Substitutions in an antibody Fv against a Fic family toxin

The target is the toxin component of a Fic family toxin-antitoxin system from Actinacidiphila glaucinigra: MSNEQPDHLHLEVPWLLQLAEQITGDPQANDFGPLFAAVSRHSAVAMGRDVYGSLWLKAGALLETLSRLRTLEHSNRQFALMAAIAFLQVNGHSVNFPPKEAAILVRDVAEGDKSVVDAARALRDWAAT

The starting Fv, with VH and VL each numbered sequentially: VH: EVQLVESGGGLVQPGGSLRLSCAASGFTNEDKYFHWVRQAPGKGLEWVGWIDTDTGSTDYADSVKGRFTISADTSKNTAYLQMNSLRAEDTAVYYCARRYGFMYYWGQGTLVTVSS VL: DIQMTQSPSSLSASVGDRVTITCRASQDIDWVLAWYQQKPGKAPKLLIYSANILASGVPSRFSGSGSGTDFTLTISSLQPEDFATYYCQQLWDPPLTFGQGTKVEIK

The predicted pose of the binder on its target:
């Protein structure tokens, strides 16, 4: 019986939709596919092990997937950041991102100039405790 | 409960000096910056400056550069605004601000009056 | 320095009206903008961060839009407690400048 908290708590599609409701103007979800992709990617297991071995890498995978694939009519980059932050928060990490640096990170990831690893490092550095 | 409390305001003559304090409590993970913002009577908000509490780096609005110095004591969760060479136009309510999560929290302000 | 130009400087409206306030940045600031409400004798209160994300505890009648240089705060159905002055602030580059404010008066 596996009812213990997993090593990491993963996001689910309904939670991502609920998170999007904080964006004012309530953009319609045009494509649910990216939500399933993001959920599948960040929680992926291969050969008995997490594909993304740290919380930071999982958050980076969420950020990359949701920033590059269009779920919402608009604000997909802000949504991607919100999802990555929410994932870290449910796993016990408050992340106080600098607004300009966060906007630049999400833009760079969305445009292919930064990787999941680059995103993970930035998120880790912002999680001051 | 997150709280910011400014103190040290008062009446001072032009050319004088005054030091303000901003004591923070209830913050567990917060932005590394303390901000100072002022509001002259009947006027809008003016950003004064900030300090990065991790590095000690500061930045200031041009209107106060060279006269004001921001510092912090992280062991006391307190930021300071040292105001020198005060002018009548520095008369304002001085707020400190800090982020907690996505929210920006502001103190209630302390009044500085520079009277000639 | 990034200049924030806010309009109108004041307006009067009735309860239930839709109110729109605009803010223009002198350069591209992406979505790195906040909106604040300030009531007389009180500190400013955050309403909207990242241009269009509602701050916790803020009623859903407040909404924000825009990116780049042009931003809008909308109150969809004005309530008596919304009498206040509203400010935008860019959080892109120091000095972290504010718009000059918009005073909203309720008839």
């Amino acid at each position: 019986m596996s009812n213990e908290q997993p090593d990491h708590l993963h996001l689910e599609v309904p939670w991502l939709l609920q998170l999007a409701e904080q964006i004012t103007g309530d953009p319609q979800a045009n494509d649910f596919g990216p939500l399933f992709a993001a959920v599948s990617r960040h929680s992926a297991v291969a050969m008995g092990r997490d594909v993304y071995g740290s919380l930071w890498l999982k958050a980076g995978a969420l950020l990359e997937t949701l920033s590059r694939l269009r779920t919402l009519e608009h604000s997909n980059r802000q949504f991607a950041l919100m999802a990555a932050i929410a994932f870290l928060q449910v796993n016990g990490h408050s992340v106080n991102f600098p607004p300009k640096e966060a906007a630049i990170l999400v833009r760079d990831v969305a445009e292919g100039d930064k990787s999941v690893v680059d995103a993970a490092r930035a998120l880790r550095d912002w999680a001051a405790t | 409960e997150v709280q910011l409390v400014e103190s040290g305001g008062g009446l001072v003559q032009p050319g004088g000096s005054l030091r303000l304090s901003c004591a923070a409590s209830g913050f567990t993970n917060e932005d590394k910056y303390f901000h100072w913002v002022r509001q002259a009577p009947g006027k809008g908000l003016e950003w004064v400056g900030w300090i990065d509490t991790d590095t000690g780096s500061t930045d200031y609005a041009d209107s106060v550069k060279g006269r004001f110095t921001i510092s912090a004591d992280t062991s006391k969760n307190t930021a300071y605004l040292q105001m020198n060479s005060l002018r009548a136009e520095d008369t304002a309510v001085y707020y400190c601000a800090r982020r907690y999560g996505f929210m920006y929290y502001w103190g209630q302000g302390t009044l500085v009056t520079v009277s000639s | 320095d990034i200049q924030m130009t806010q309009s109108p400087s004041s307006l009067s409206a009735s309860v239930g009206d839709r109110v729109t306030i605009t803010c223009r940045a002198s350069q591209d600031i992406d979505w790195v903008l906040a909106w604040y409400q300030q009531k007389p004798g009180k500190a400013p209160k955050l309403l909207i961060y990242s241009a269009n994300i509602l701050a916790s505890g803020v009623p859903s009648r407040f909404s924000g839009s825009g990116s780049g240089t042009d931003f809008t705060l909308t109150i969809s159905s004005l309530q008596p407690e919304d009498f206040a002055t509203y400010y935008c602030q860019q959080l892109w580059d120091p000095p972290l400048t504010f718009g000059q404010g918009t005073k909203v008066e309720i008839k």

All structures and binding effects described here come from computation rather than measurement.

1. Our model estimates that VH N29Y + VL W92A greatly diminishes binding. In the starting design, our first template, VH Asn29 rests against target Ser94, and VL Trp92 against target Lys100 and Ile104. The candidate cannot be placed reliably on the target. Removing the broad indole ring is a plausible cause, although the two substitutions are not separated.

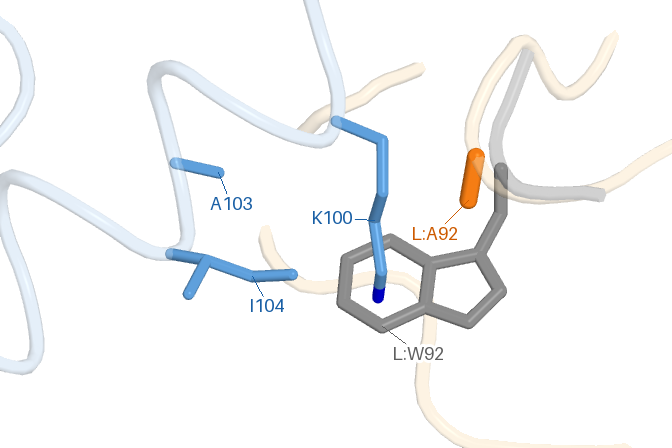
VL W92A beside target Lys100, Ala103 and Ile104, with the old side chain gray, the new one orange and target residues blue. Here and below, any dashes link polar atoms that lie close in one sampled model; the text counts only contacts that most of the models share.

2. Summary for VH Y100F + VL W31F: a predicted improvement. VH residue 100 makes no stable contact in either form. At VL 31, the smaller ring keeps target Gln78 and Ala103 and trades Leu81 for Val106. Phenylalanine may fit this largely nonpolar helical patch better, though the VH change could also contribute. Both substitutions enter the template.

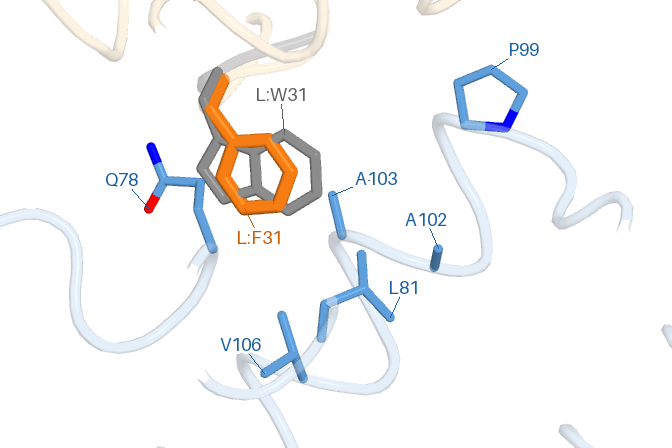
VL W31F among target Gln78, Leu81, Ala103 and Val106.

3. What happens to predicted binding with VH E30D + VH D31G is that it stays about level. VH residue 30 loses its backbone hydrogen bond to target Asn96, which VH residue 31 only grazes before and after. VH Asn29 leaves target Ser94, while VH Phe102 gains target Leu81 and Met82, perhaps in compensation. The template is unchanged.

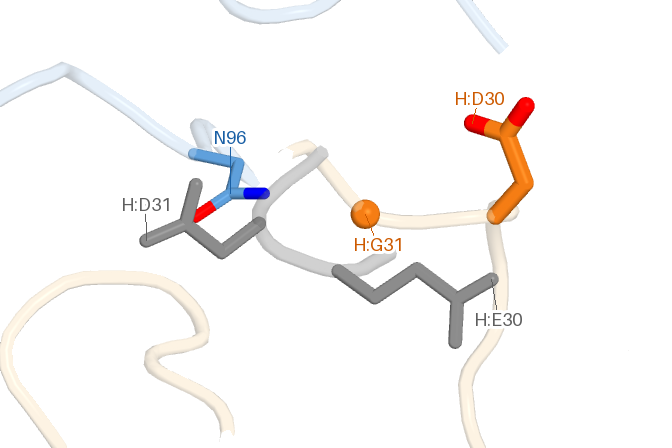
VH E30D + VH D31G near target Asn96, with the old binder laid onto the new pose.

4. For VH N29Y + VL F31W, the model expects binding to fall. The restored VL tryptophan reaches target Leu81 and Ala102 but gives up Val106. VH Tyr29 loses the contact with target Ser94, and neighbouring VH Glu30 loses its hydrogen bond to target Asn96. Either larger side chain may be a poorer fit, and neither is kept.

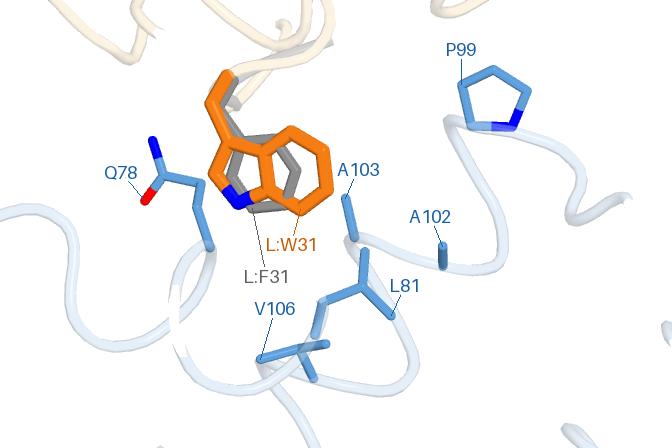
VL F31W among target Gln78, Leu81, Ala102, Ala103 and Val106.

5. Given VH E30K + VL D30M, the model would expect essentially unaltered binding. VH Lys30 keeps the backbone hydrogen bond to target Asn96 despite the charge reversal, and also touches Thr129. VL Met30 exchanges a salt bridge with target Arg77 for packing against Ala103 and Arg107. The trade appears even, and the template stands.

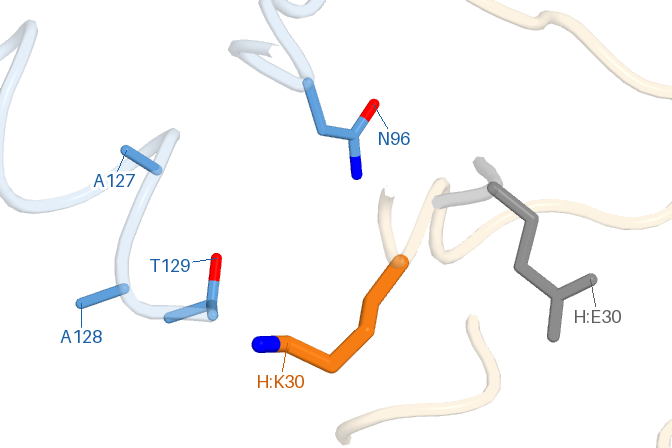
VH E30K near target Asn96 and Thr129.

6. The VL V32F + VL S50G form of the binder is predicted to grip the target far less tightly. VL Phe32 keeps target Pro99 and adds Phe97, while VL Gly50 forms a backbone hydrogen bond to target Gln78. Other contacts appear too, but VH Asn29, Glu30 and Phe102 lose target Ser94, Asn96 and Ile85, respectively. The bulkier ring may disturb how the Fv sits, though the contacts alone do not explain so large a drop. The candidate is dropped.

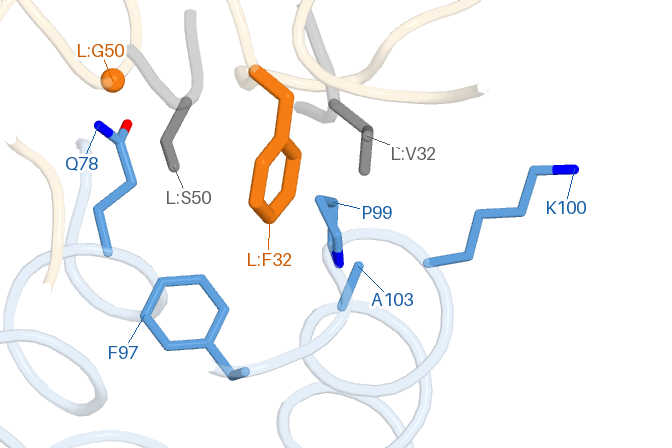
VL V32F + VL S50G near target Gln78, Phe97 and Pro99.

7. Our model estimates that VH F100Y + VL F31Y sharply reduces binding. The Fv adopts a different pose, with VL Tyr31 against target Gly53 and Ser54 instead of Gln78, Ala103 and Val106. VH residue 100 still has no lasting contact. Each substitution adds only a hydroxyl, and one reading is that the patch around VL 31 accommodates this polar group poorly. The template keeps both phenylalanines.

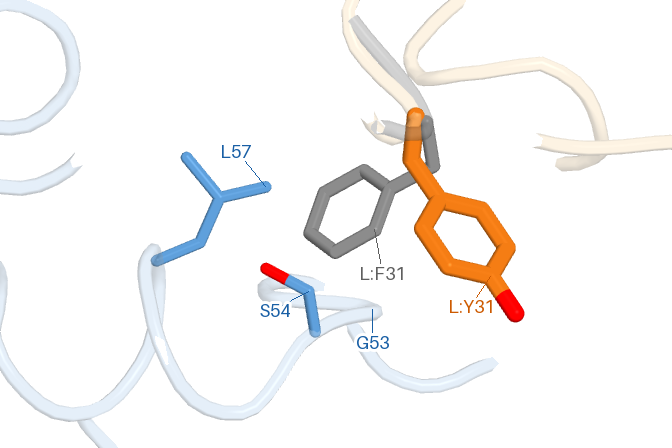
VL F31Y near target Gly53, Ser54 and Leu57, with the old binder laid onto the new pose.

8. Summary for VL V32M + VL N52F: a large predicted setback. In the template, VL Val32 lies against target Pro99, and VL Asn52 hydrogen-bonds to target Thr24 and Ser75. The candidate yields no dependable pose and is discarded. A phenyl ring cannot replace an amide's hydrogen bonds, and the longer methionine may crowd the proline, so either could be responsible.

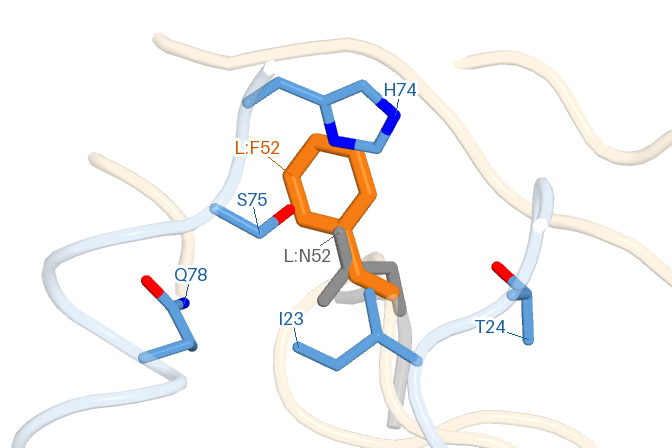
VL N52F near target Thr24, His74, Ser75 and Gln78.

9. With VH F100Y + VH G101F, predicted binding stays roughly where it is. VH Phe101 reaches target Gln89 and Ser94, where glycine has no regular partner, and VH residue 100 remains unengaged. Extra contact evidently need not bring a gain, and the template stays. The tolerance of VH F100Y here also points to VL Tyr31 as the likelier problem in candidate 7.

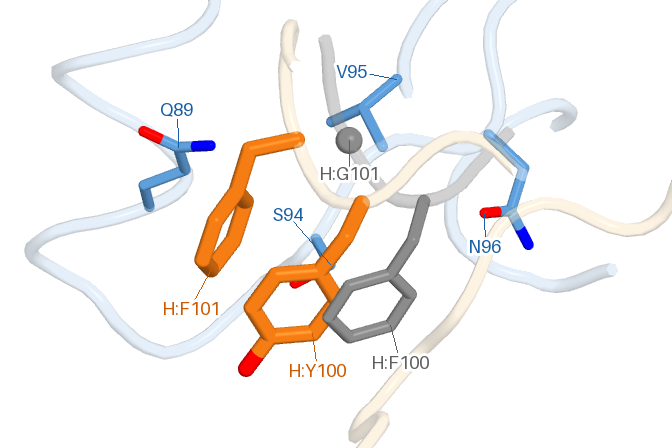
VH F100Y + VH G101F near target Gln89, Ser94, Val95 and Asn96.

10. For VH F102L + VL D30G, the model expects binding to drop. VH Phe102 packs against target Ile85 and Phe97, and VL Asp30 pairs with target Arg77, but neither replacement holds a contact. Since candidate 5 gives up the salt bridge without harm, the missing aromatic ring is the stronger suspect, although methionine there supplies packing that glycine cannot. Neither substitution is retained.

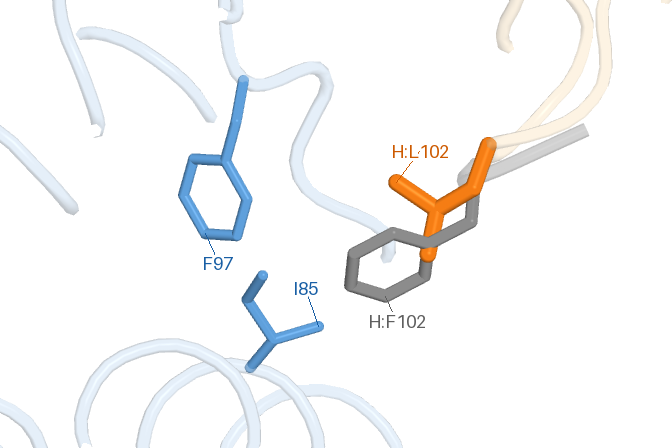
VH F102L beside target Ile85 and Phe97.

11. Given VH E30I + VL W92Y, the model would expect much the same binding. VH Ile30 only brushes target Asn96, and VL Tyr92 keeps target Lys100 but not Ile104. Three other template contacts lapse, while VH Phe100 settles onto target Ser94, Val95 and Asn96, possibly offsetting the losses. The template does not change.

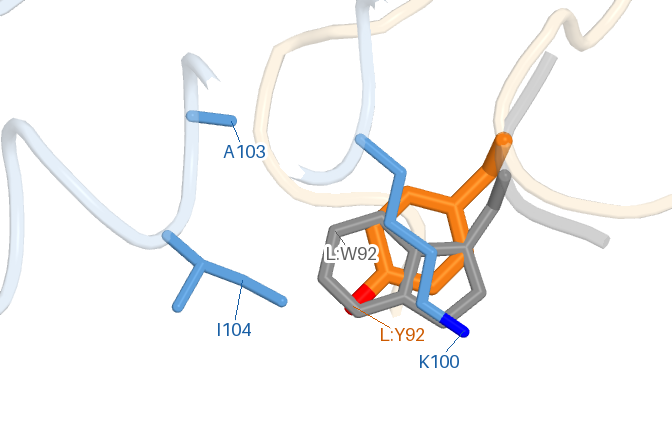
VL W92Y beside target Lys100, Ala103 and Ile104.

12. The VH N29T + VH E30Q form is modelled as gripping the target about as tightly as the template. VH Thr29 keeps target Ser94 and adds Ala128, and VH Gln30 preserves the backbone hydrogen bond to target Asn96. Polar residues of similar size seem interchangeable here, and the pair is not carried forward.

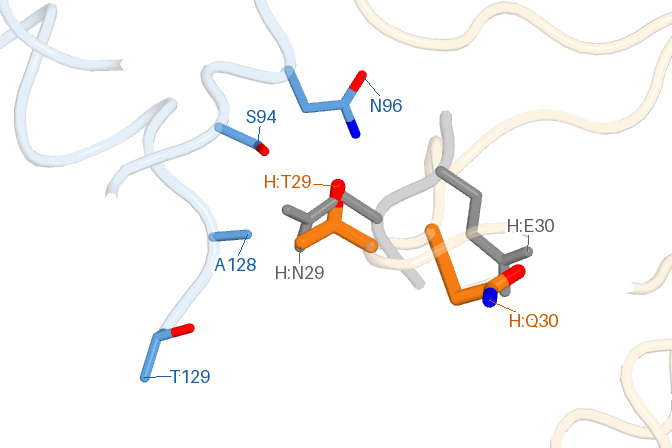
VH N29T + VH E30Q near target Ser94, Asn96 and Ala128.

13. Our model estimates that VH Y104D + VL V32A weakens binding. VH residue 104 loses its glancing contact with target Pro99, which VL Ala32 still touches. Among other shifts, VH Arg99 loses its hydrogen bond to the backbone of target Phe97, and VL Phe31 swaps target Val106 for Leu81. Alanine may cover the proline less fully, or the new negative charge may unsettle the VH loop. The template is retained.

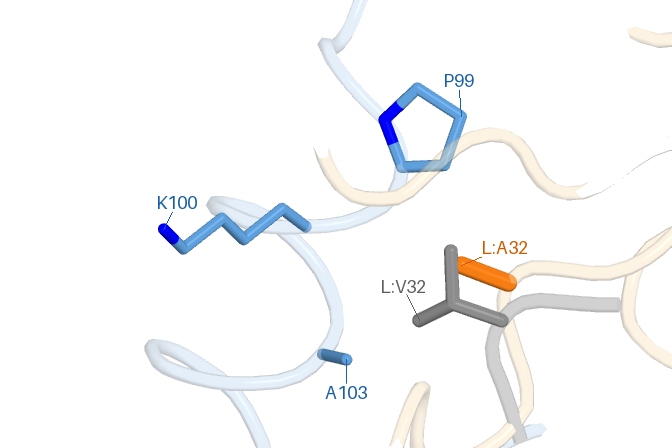
VL V32A beside target Pro99, Lys100 and Ala103.

14. Summary for VH G101Q + VH Y104S: a computed improvement. Unlike glycine, VH Gln101 hydrogen-bonds to the backbone of target Val95, makes a backbone hydrogen bond to Asn96 and lies against Phe97. VH Ser104 has no stable contact. VH Phe100 gains target Asn96, VH Phe102 trades target Ile85 for Pro99, and VL Phe31 adds target Leu81, although VH Arg99 loses its bond to target Phe97. Glutamine's amide probably suits the backbone groups of this target loop better than the ring in candidate 9 does, but serine may share the credit. Both substitutions join the template.

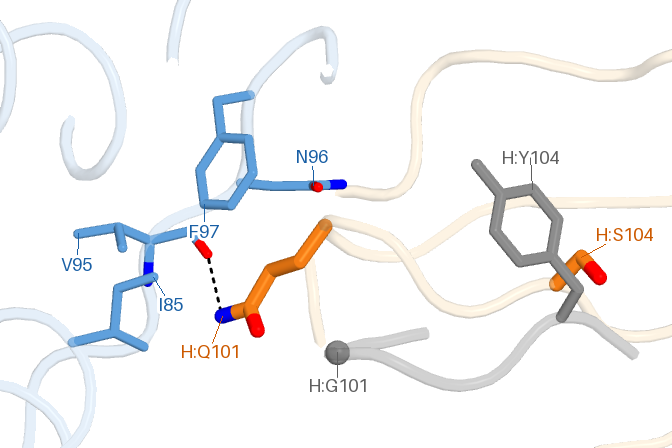
VH G101Q + VH Y104S near target Ile85, Val95, Asn96 and Phe97, with the old binder laid onto the new pose.

15. What happens to predicted binding with VH N29Q + VL W92E is that it goes down steeply. In the template, VH Asn29 hydrogen-bonds to target Ser94, and VL Trp92 covers target Lys100 and Ile104. No trustworthy pose emerges, and the candidate is set aside. Glutamate might seem a natural partner for the lysine, but this result and candidate 1 suggest that the site needs a ring. Both also alter VH 29, so that remains an inference.

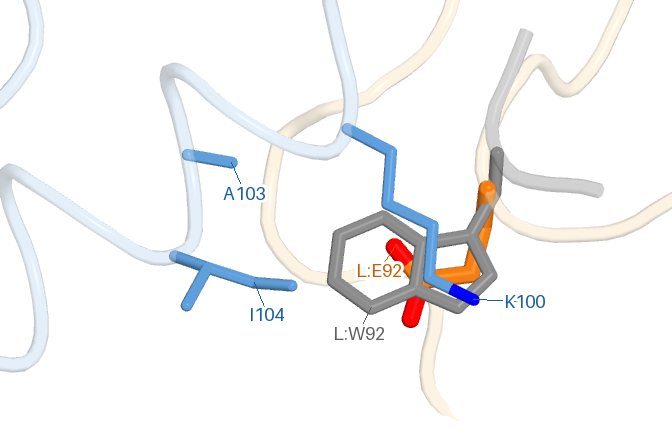
VL W92E beside target Lys100, Ala103 and Ile104.

16. For VL F31W + VL W92Y, the model expects binding to fall a long way. VL Trp31 loses target Val106, and VL Tyr92 loses target Ile104. VH Gln101 also loses its bond to target Asn96, while VL Ile53 and Leu91 leave target Gln78 and Pro99, respectively. Since VL Tyr92 is tolerated in candidate 11, the cause may be VL Trp31 or the loosening of two contacts on one helix at once. Neither substitution is adopted.

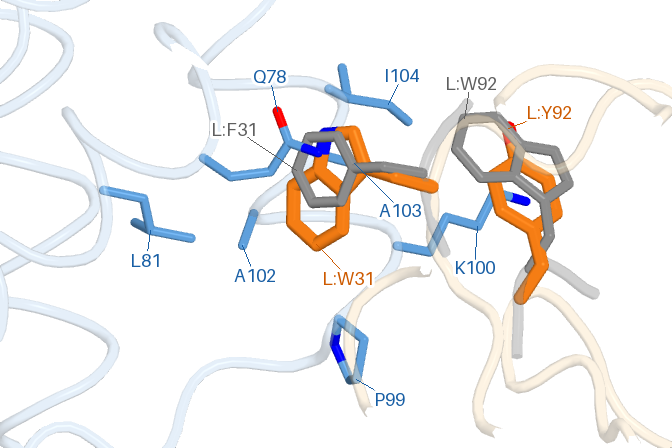
VL F31W + VL W92Y among target Gln78, Leu81, Lys100, Ala103, Ile104 and Val106.

The best design is candidate 14, which carries VH Y100F + VH G101Q + VH Y104S + VL W31F. Its interface is modelled with confidence, and it is predicted to bind far better than the starting Fv.

Its sequence: VH: EVQLVESGGGLVQPGGSLRLSCAASGFTNEDKYFHWVRQAPGKGLEWVGWIDTDTGSTDYADSVKGRFTISADTSKNTAYLQMNSLRAEDTAVYYCARRFQFMSYWGQGTLVTVSS VL: DIQMTQSPSSLSASVGDRVTITCRASQDIDFVLAWYQQKPGKAPKLLIYSANILASGVPSRFSGSGSGTDFTLTISSLQPEDFATYYCQQLWDPPLTFGQGTKVEIK

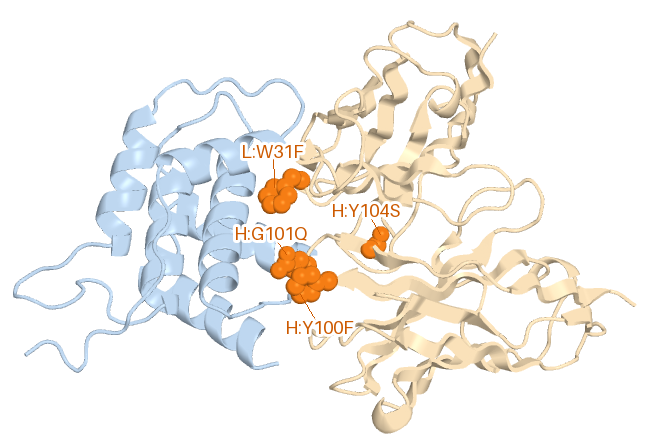
The final complex, with the target pale blue, the binder pale orange and side chains that differ from the start shown as orange spheres.

Because every candidate pairs two substitutions, the target's preferences at single positions are inferred. On its helical surface, the predictions favor nonpolar side chains of well-matched size: VL Phe31 against target Leu81, Ala103 and Val106, VL Trp92 over target Lys100 and Ile104, compact VL Val32 on target Pro99, and VH Phe102 among target Leu81, Phe97 and Pro99. VL Asp93, never varied, adds a salt bridge to target Lys100.

Along the target's loops, the predictions favor hydrogen-bonding residues: VH Gln101 at target Val95 to Phe97, with VH Phe100 packing alongside, VL Asn52 at target Thr24 and Ser75, and a small polar residue at VH 29 near target Ser94. VH 30 accepts varied side chains. The changes to avoid are those found in candidates predicted to bind worse: tyrosine or tryptophan at VL 31, a larger or smaller residue at VL 32, a ring at VL 52, a bigger side chain at VH 29, and loss of the aromatic ring at VL 92 or VH 102.